# Redesigning a minibinder for a CHRD domain-containing protein

The target is a CHRD domain-containing protein from *Croceibacterium*.

Target sequence: MHTTIKGAAFALSTFAVAAAASAQEAANPYVSDDAVIFATLDIGGSGNFTGVIDRETNRMCYILNAAAVDKPTAAHIHSGGPGESGPPVVPLETPADGASGACVTLKADVARALVENPGGYYVNVHNAAYPNGRARAQLRG

Starting minibinder: RPRGEVNVSLLEEPEGSAILSLTQSDGRRGAFKLPSVGLTNAQLAAKFRARLEAYFAENDVPEAEQREALRQLREALR

This is the structural model for those sequences.
């Protein structure tokens, strides 16, 4: 099954606030149990990551825009603070056509860490020329 | 800082959620998630438009950027 990513004519899109309750049930229809994490990649101004994590289910839906990385071979979220390197903790779909996106269920400890300490983790996009990473950014909330 | 382009990106998962990511020209970011099961593209677009309009008002987004973001949303869900 394809996850469809869509956008404007040359800005490839790629594809609720679920108020914590439906509008008719919510006292605060804009309150969400979701946490949002972001990164801006260090390779060109258009590279970015957006993740939306459902705290109850640990499901993250994300969009990774990385069109500035030529021929990417892999992408991950890694453990590690600024200037540090660490193991991958979330495999991301490779942004082969400039972008990728999916929804994945995270391990509970990973989901909690990303919500509570996003700055201890970074997005990394690899290609053959830069197997340790072509583009990197620390996550933030 | 030089302004970038407004970007709307959308992920639709067949099993039930869609997310929209907004990048503003000044680098500020917004993100929204909606249940999408059983919705037509027009219905989903209308729901994301409402979220974007609330975000634009809360964040004083310039009117030209609002129009461009809404144009990109319409194209993504056409």

The structures and effects described here are computed by a structure prediction model, not measured, and real binding may differ.

## p.Arg29Gln + p.Gly30Ala + p.Ala54Glu

The first mutant carried three changes to the starting design, and its predicted affinity rose. Position 29 lies on the binder's third strand. There Arg29 had packed on the target's Phe38 and Asn48 and hydrogen-bonded to Thr50 and to the backbone of Ala39 and Phe49, but it also sat near the target's Arg140, a like charge. Gln29 kept the Phe38 contact and hydrogen-bonded to Thr40 and Arg140. A neutral side chain probably suits the neighborhood of Arg140 better. Ala30 still only grazed Phe38, and Glu54, on the first helix, had no steady contact. The three changes were not separated, so the gain belongs to the set, and all three were carried forward.

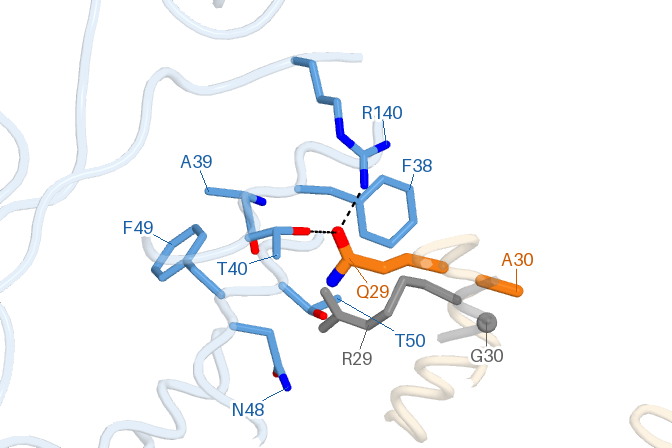
Close-up of p.Arg29Gln and p.Gly30Ala with target residues Phe38, Thr40, Asn48, Thr50 and Arg140; the old side chains are gray, the new ones orange and the target's residues blue. Dashes in these pictures mark polar contacts in a single prediction; the text follows the consensus of the predictions, so the two can differ.

## p.Ser9Leu + p.Phe32His

This mutant came out far behind the best design so far in the prediction. On the first strand, the binder's Ser9 had packed on the target's Ile63 and hydrogen-bonded to Asn65. Leu9 still packed on both residues, but the hydrogen bond was gone, since a leucine side chain cannot form one. That may be part of the loss. On the third strand, Phe32 had made only slight contact with the target's Tyr30, and His32 made none that lasted. Both changes were dropped.

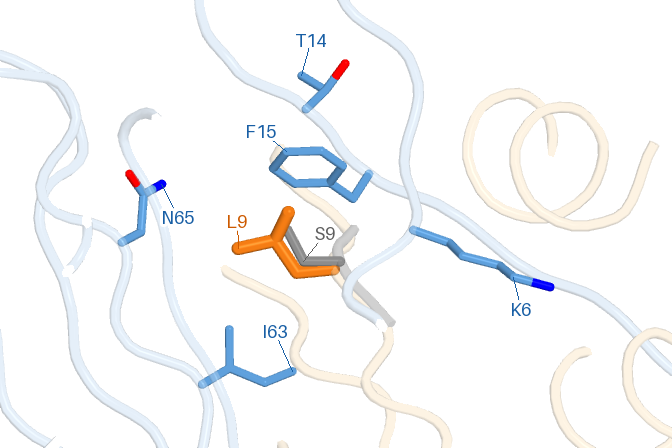
Close-up of p.Ser9Leu with target residues Ile63 and Asn65.

## p.Glu13Asp + p.Leu34Pro

Predicted binding was much reduced. At the end of the first strand, Asp13 did what Glu13 had done: it formed a salt bridge with the target's Arg59 and packed on Cys61 and Cys103. The visible difference was on the third strand, where the binder's Leu34 had packed on the target's Tyr30 and Pro34 touched nothing steadily. Proline also lacks the backbone N–H that strands commonly use for hydrogen bonding, so it is the likelier source of trouble, though the pair was never split. The best design so far kept Glu13 and Leu34.

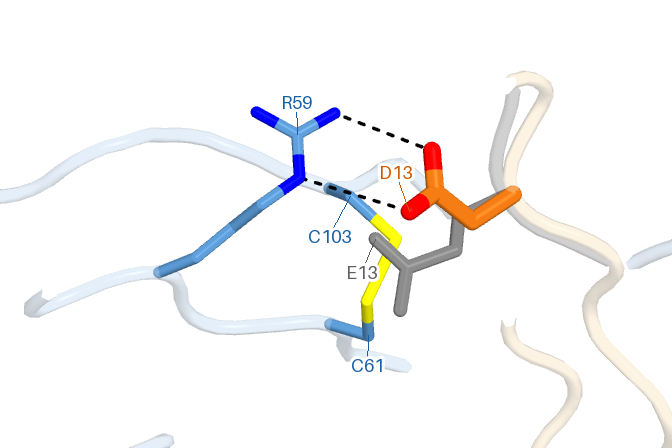
Close-up of p.Glu13Asp with target residues Arg59, Cys61 and Cys103.

## p.Glu15Asp + p.Ile19Phe + p.Lys33Met

With these three changes, predicted affinity fell sharply. The model could not place the mutant reliably, so only the old contacts can be read. Ile19, on the second strand, had packed against the target's Val52, Cys61, Tyr62 and Ile63. Lys33, on the third, had formed a salt bridge with the target's Asp34, which an uncharged methionine cannot do. That lost charge pair may have contributed. Glu15, in a loop, had only brushed the target's Arg59. None of the three was kept.

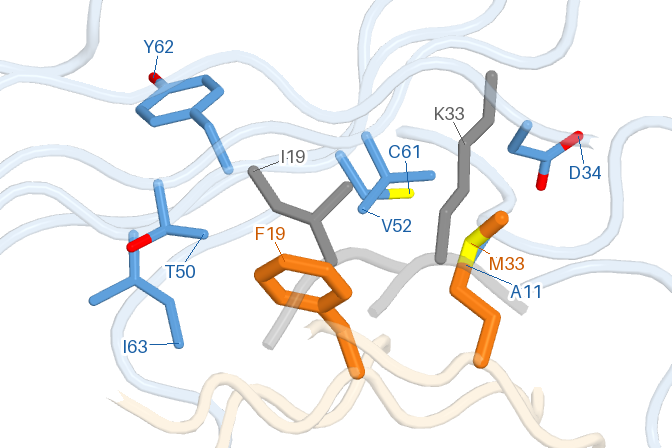
Close-up of p.Ile19Phe and p.Lys33Met with target residues Asp34, Val52, Cys61, Tyr62 and Ile63.

## p.Ile19Met + p.Arg51Val

The modelled interaction became much weaker. Met19 held all four of isoleucine's target contacts and added Thr50, so local packing does not account for the result. On the first helix, the binder's Arg51 had packed on the target's Tyr30, and Val51 did not reach it. Elsewhere the pose shifted: Glu13 lost its salt bridge with the target's Arg59, while Ser21 and Thr23 lost hydrogen bonds to Thr50 and Asn48. Gln29 gained one to Thr50. Ile19 and Arg51 stayed in the best design so far.

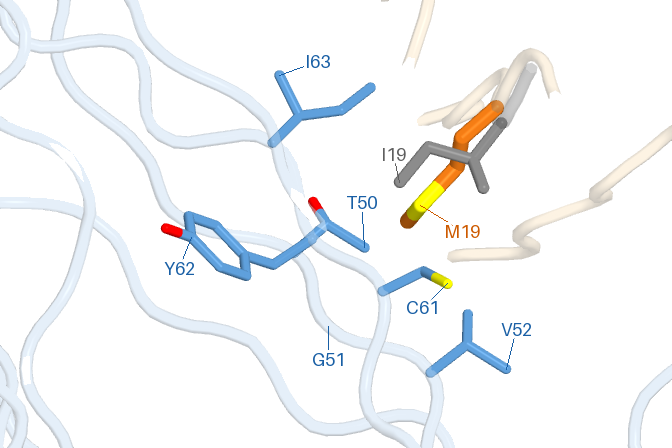
Close-up of p.Ile19Met with target residues Thr50, Val52, Cys61, Tyr62 and Ile63.

## p.Leu11Glu + p.Arg51His

This pair was predicted to impair binding severely. Leu11, in the middle of the first strand, had packed on the target's Ile63, Gly101 and Ala102, a largely nonpolar patch. Glutamate puts a charge there, which is a plausible reason for the drop. The mutant's pose was too uncertain to show where Glu11 or His51 went, and Arg51's old contact with the target's Tyr30 may also have mattered. Neither change was carried forward.

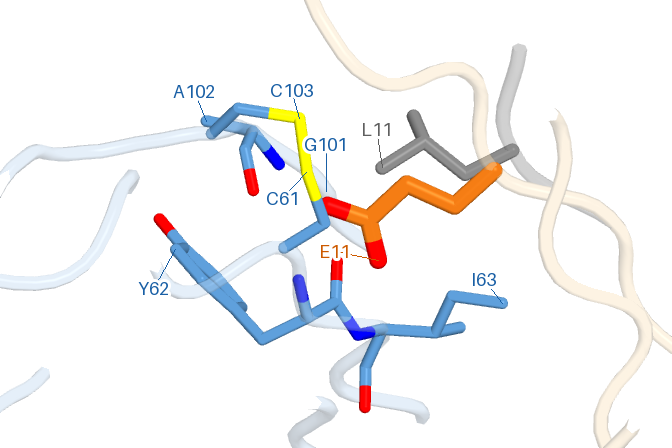
Close-up of p.Leu11Glu with target residues Cys61, Ile63, Gly101 and Ala102.

## p.Gly4Phe + p.Gln29Asn

Predicted affinity dropped a long way. Asn29 still packed on the target's Phe38 and hydrogen-bonded to Arg140, but it no longer bonded to Thr40, perhaps because asparagine is one carbon shorter than glutamine. Near the start of the chain, Gly4 had just grazed the target's Gly45, and Phe4 found no steady partner. The shifted pose also cost Asn7 and Ser9 their hydrogen bonds to the target's Asn65, and Leu11 its packing on Ile63, while Lys33 gained contacts with Val52 and Cys61. The best design so far was left as it was.

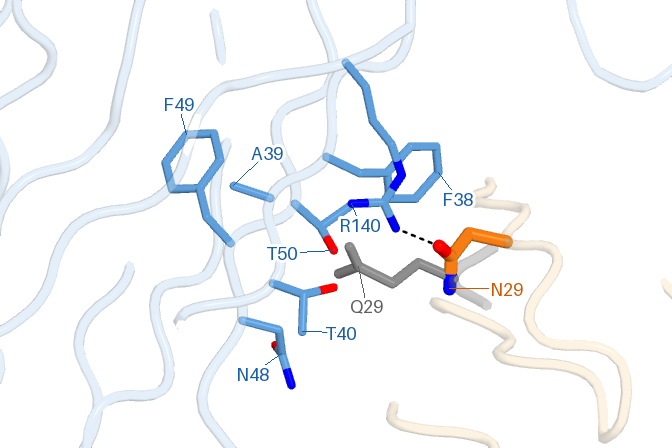
Close-up of p.Gln29Asn with target residues Phe38, Thr40 and Arg140.

## p.Leu11Gln + p.Ala30Thr

Here too the mutant fell far behind in the prediction. Gln11 is uncharged, unlike the glutamate tried earlier, but it is still polar, and it replaced a leucine that had packed on the target's Ile63, Gly101 and Ala102. A polar side chain probably suits that patch poorly. The model gave no trustworthy placement for the new residues, and the part played by Thr30, where Ala30 had lightly touched Phe38, is unknown. Leu11 and Ala30 remained.

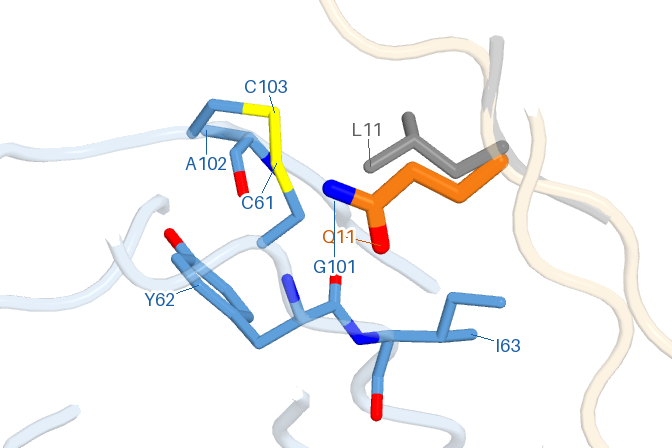
Close-up of p.Leu11Gln with target residues Cys61, Ile63, Gly101 and Ala102.

## p.Thr23Leu + p.Ala76Leu

This mutant was predicted to improve binding, and both changes joined the best design so far. On the second strand, Thr23 had hydrogen-bonded to the target's Asn48, and Leu23 packed against that residue instead. Leu76, on the second helix, had no steady target contact, and neither had Ala76. The pose moved, and the binder's Gln29 exchanged its hydrogen bond to Arg140 for contacts with Asn48 and a bond to the backbone of Ala39. The larger leucine at position 23 may cover Asn48 better, but the two changes were only tested together.

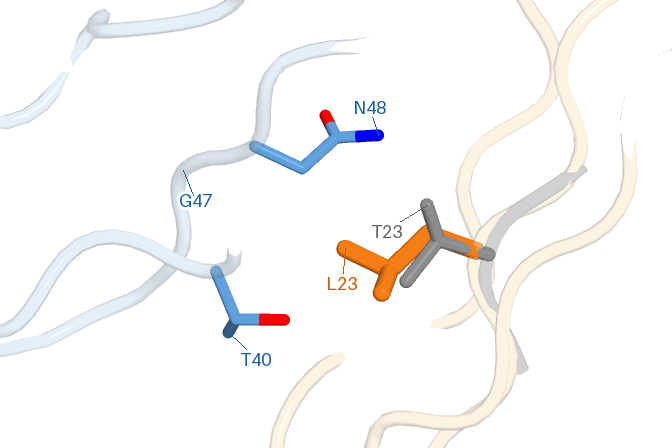
Close-up of p.Thr23Leu with target residues Thr40, Gly47 and Asn48.

## p.Glu13Thr + p.Glu65Asp

Predicted affinity rose again, and this pair was carried forward as well. Thr13 gave up the salt bridge that Glu13 had made with the target's Arg59 but still packed on Cys61 and Cys103. Next to it, the binder's Pro14 gained a contact with Cys103, while Gln29 lost its packing on Asn48. Residue 65, on the second helix, had no steady contact before or after. The charge at position 13 therefore appears dispensable, although the contacts do not show why the mutant did better.

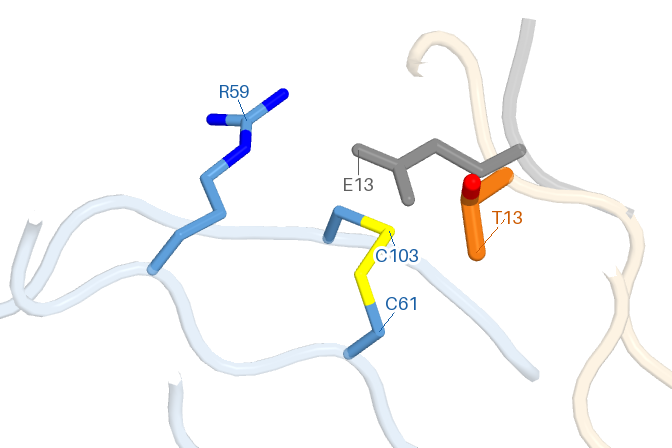
Close-up of p.Glu13Thr with target residues Arg59, Cys61 and Cys103.

## p.Asn7Arg + p.Arg51Met

Predicted binding was essentially unchanged, so the best design so far stood. On the first strand, Arg7 kept Asn7's hydrogen bond to the target's Asn65, packed on that residue and added a bond to Ser46. On the first helix, Met51 packed on the target's Tyr30, which Arg51 had only skimmed. Ser21 gained a hydrogen bond to Thr50, and the backbone of Tyr55 gained one to Tyr30. These extra contacts brought no predicted benefit, and the model does not show why.

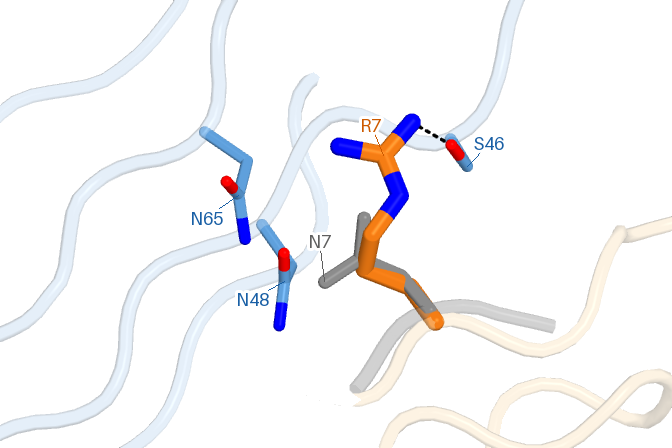
Close-up of p.Asn7Arg with target residues Ser46, Asn48 and Asn65.

## p.Ala30Ile + p.Ala31Leu

The modelled interaction weakened greatly. Ala31, on the third strand, had packed on the target's Val36 and Phe38. Leu31 stayed on Val36 but traded Phe38 for Thr50 as the pose shifted. Ile30, like Ala30, made only a light touch on Phe38. There may be too little room here for larger side chains, though the pair does not show which one did more harm. Both alanines were retained.

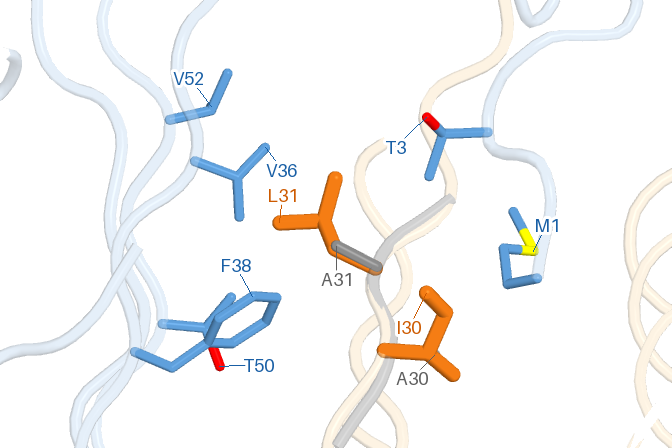
Close-up of p.Ala30Ile and p.Ala31Leu with target residues Val36, Phe38, Thr50 and Val52.

## p.Pro14Lys + p.Ala31Tyr

Predicted binding was reduced. Tyr31 packed on the target's Val36 and Val52 but, like Leu31 before it, gave up Phe38. Its size is a likely problem. In the loop after the first strand, Pro14 had packed on the target's Cys103, and Lys14 had no steady contact. Either loss could have contributed, and the best design so far kept Pro14 and Ala31.

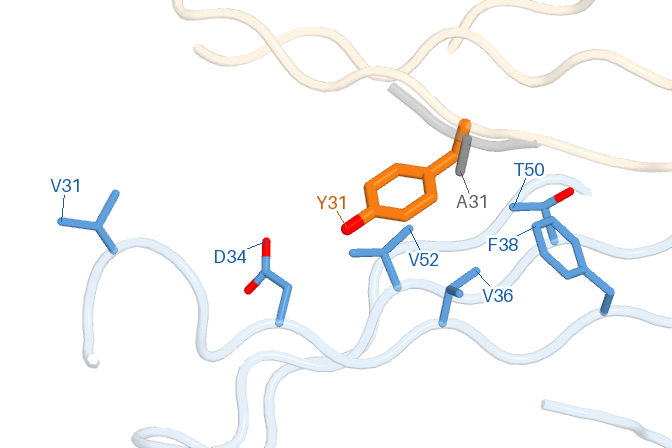
Close-up of p.Ala31Tyr with target residues Val36, Phe38 and Val52.

## p.Glu15Gln + p.Leu23Lys

This mutant came out level with the best design so far, which was kept. Gln15 packed on the target's Arg59 but, having no charge, could not keep Glu15's salt bridge. Lys23 still packed on the target's Asn48 and lost Leu23's contact with Ser46. The model seems tolerant at these two positions, at least when they change together.

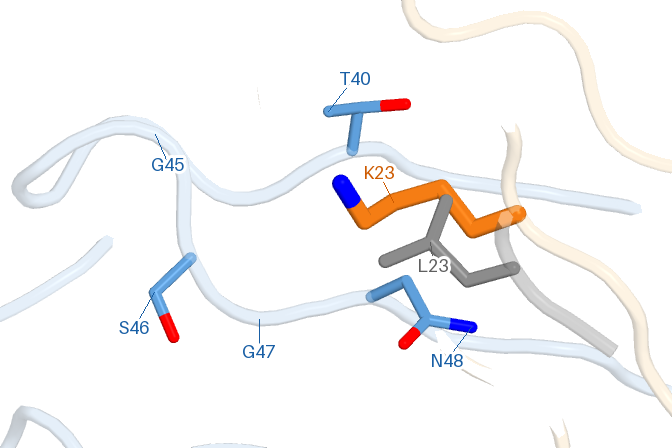
Close-up of p.Leu23Lys with target residues Ser46 and Asn48.

## p.Leu10Phe + p.Ser21Trp

Predicted affinity fell steeply, even though Trp21 made many contacts. On the second strand, Ser21 had packed on the target's Thr50 alone. Trp21 packed on Thr50, Val52, Cys61, Tyr62 and Ile63 and hydrogen-bonded to the backbone of Thr50. But the pose shifted: the binder's Asn7 and Ser9 lost their hydrogen bonds to Asn65, and Leu11 its packing on Ile63. Lys33 formed a new salt bridge with the target's Asp54. Tryptophan's bulk may have pushed the first strand out of place. Phe10, like Leu10, barely met Ile63. Neither change was adopted.

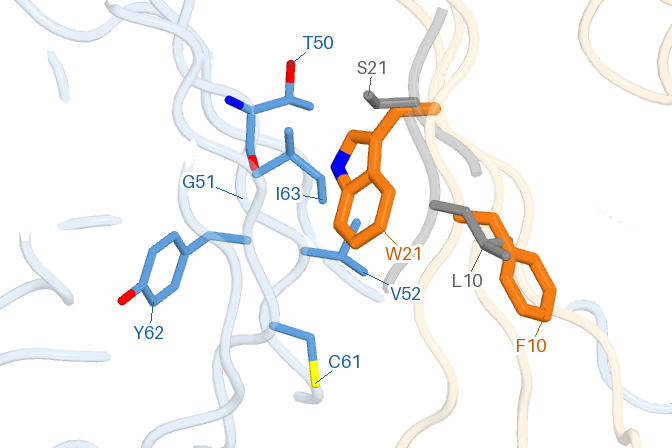
Close-up of p.Leu10Phe and p.Ser21Trp with target residues Thr50, Val52, Cys61, Tyr62 and Ile63.

## p.Asn7Gln + p.Lys33Tyr

The mutant was predicted to bind less well. Lys33 had formed a salt bridge with the target's Asp34, packed on Val31 and paired backbone to backbone with Tyr30. Tyr33 kept none of these, and it has no positive charge to offer Asp34, a probable factor. Gln7 exchanged Asn7's hydrogen bond to Asn65 for bonds to Ser46 and Asn48, and the binder's Ala31 lost its contact with Val36. Asn7 and Lys33 stayed.

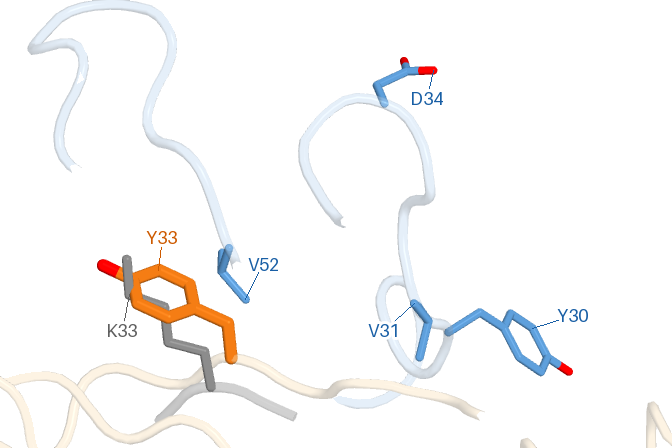
Close-up of p.Lys33Tyr with target residues Tyr30, Val31, Asp34 and Val52.

## p.Ser21Pro + p.Glu54Asp

Predicted binding was far poorer. Pro21 still packed on the target's Thr50 and added Ile63, so its own contacts do not explain the fall. Proline in the middle of a strand removes a backbone N–H, which may have disturbed the binder itself. The pose shifted, and Ala31 lost its contact with the target's Val36. On the first helix, Asp54 lost Glu54's faint touch on Tyr30. The best design so far kept both original residues.

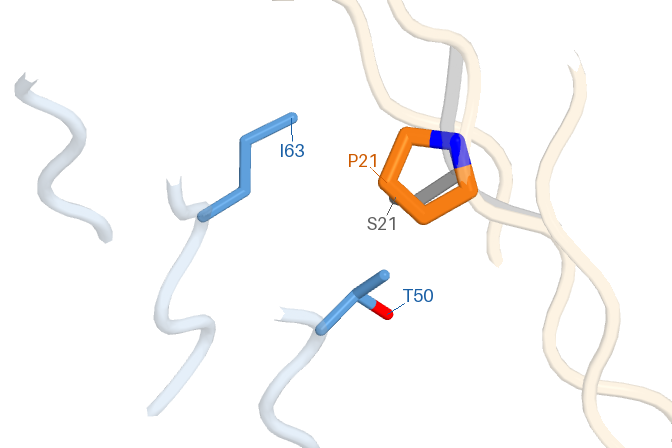
Close-up of p.Ser21Pro with target residues Thr50 and Ile63.

## p.Leu10Ile + p.Ala31Ser

Predicted affinity again fell heavily. Ser31 is about as small as alanine, but it only grazed the target's Val36 and Thr50 and lost Phe38. Its polar hydroxyl is probably a poor match for that nonpolar pair. Ile10 touched Ile63 as lightly as Leu10 had. Ser21 gained hydrogen bonds to Asn48 and Thr50, without any predicted rescue. Neither change was kept.

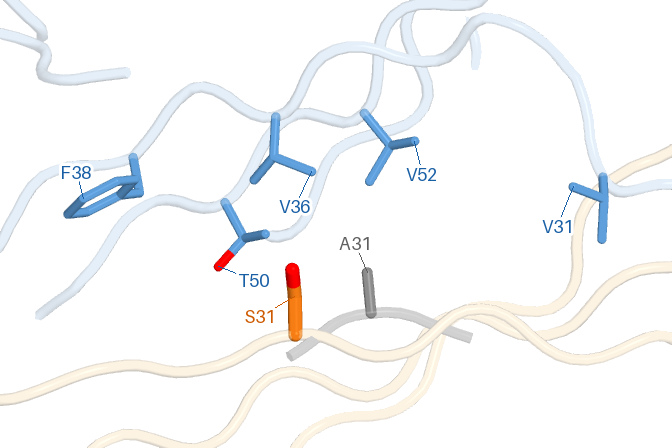
Close-up of p.Ala31Ser with target residues Val36, Phe38, Thr50 and Val52.

## The best design overall

The best design overall is the one that gained p.Glu13Thr + p.Glu65Asp, on top of p.Arg29Gln + p.Gly30Ala + p.Ala54Glu and p.Thr23Leu + p.Ala76Leu. Its predicted affinity is far above that of the starting design, and the model places its interface with confidence.

Final design: RPRGEVNVSLLETPEGSAILSLLQSDGRQAAFKLPSVGLTNAQLAAKFRARLEEYFAENDVPEADQREALRQLRELLR

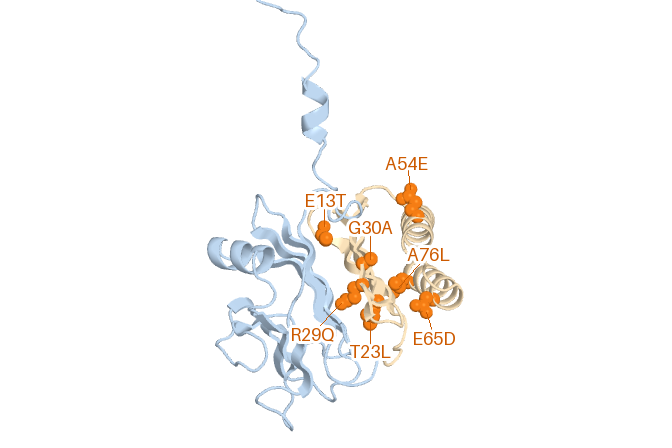
The whole final complex, with the target in pale blue, the binder in pale orange and the side chains that differ from the starting design as orange spheres.

## What this target wants from a binder

The predictions favor a binder whose three strands carry most of the interface. On the first, position 11 calls for a nonpolar side chain such as leucine against the target's Cys61, Ile63, Gly101 and Ala102; both polar replacements came in mutants that did far worse. Ser9 and Asn7 hydrogen-bond to Asn65. Serine looks worth keeping, while position 7 accepted arginine without a predicted cost. Position 13 can lose its charge if it still packs on Cys61 and Cys103.

On the second strand, isoleucine at 19 suits Val52 and Cys61, and a small serine at 21 suits Thr50. Tryptophan and proline at 21 are best avoided. Position 23 can pack on Asn48 with either leucine or lysine.

On the third strand, position 29 favors a neutral glutamine that can reach Phe38, Thr40 and Arg140. Position 31 wants to be small and nonpolar, against Val36 and Phe38: leucine, tyrosine and serine all came in weaker mutants. Position 33 wants a positive charge for Asp34.

Extra contacts alone did not ensure a better prediction, as Trp21 showed. Because every mutant combined changes, these preferences remain tentative until each is tested singly.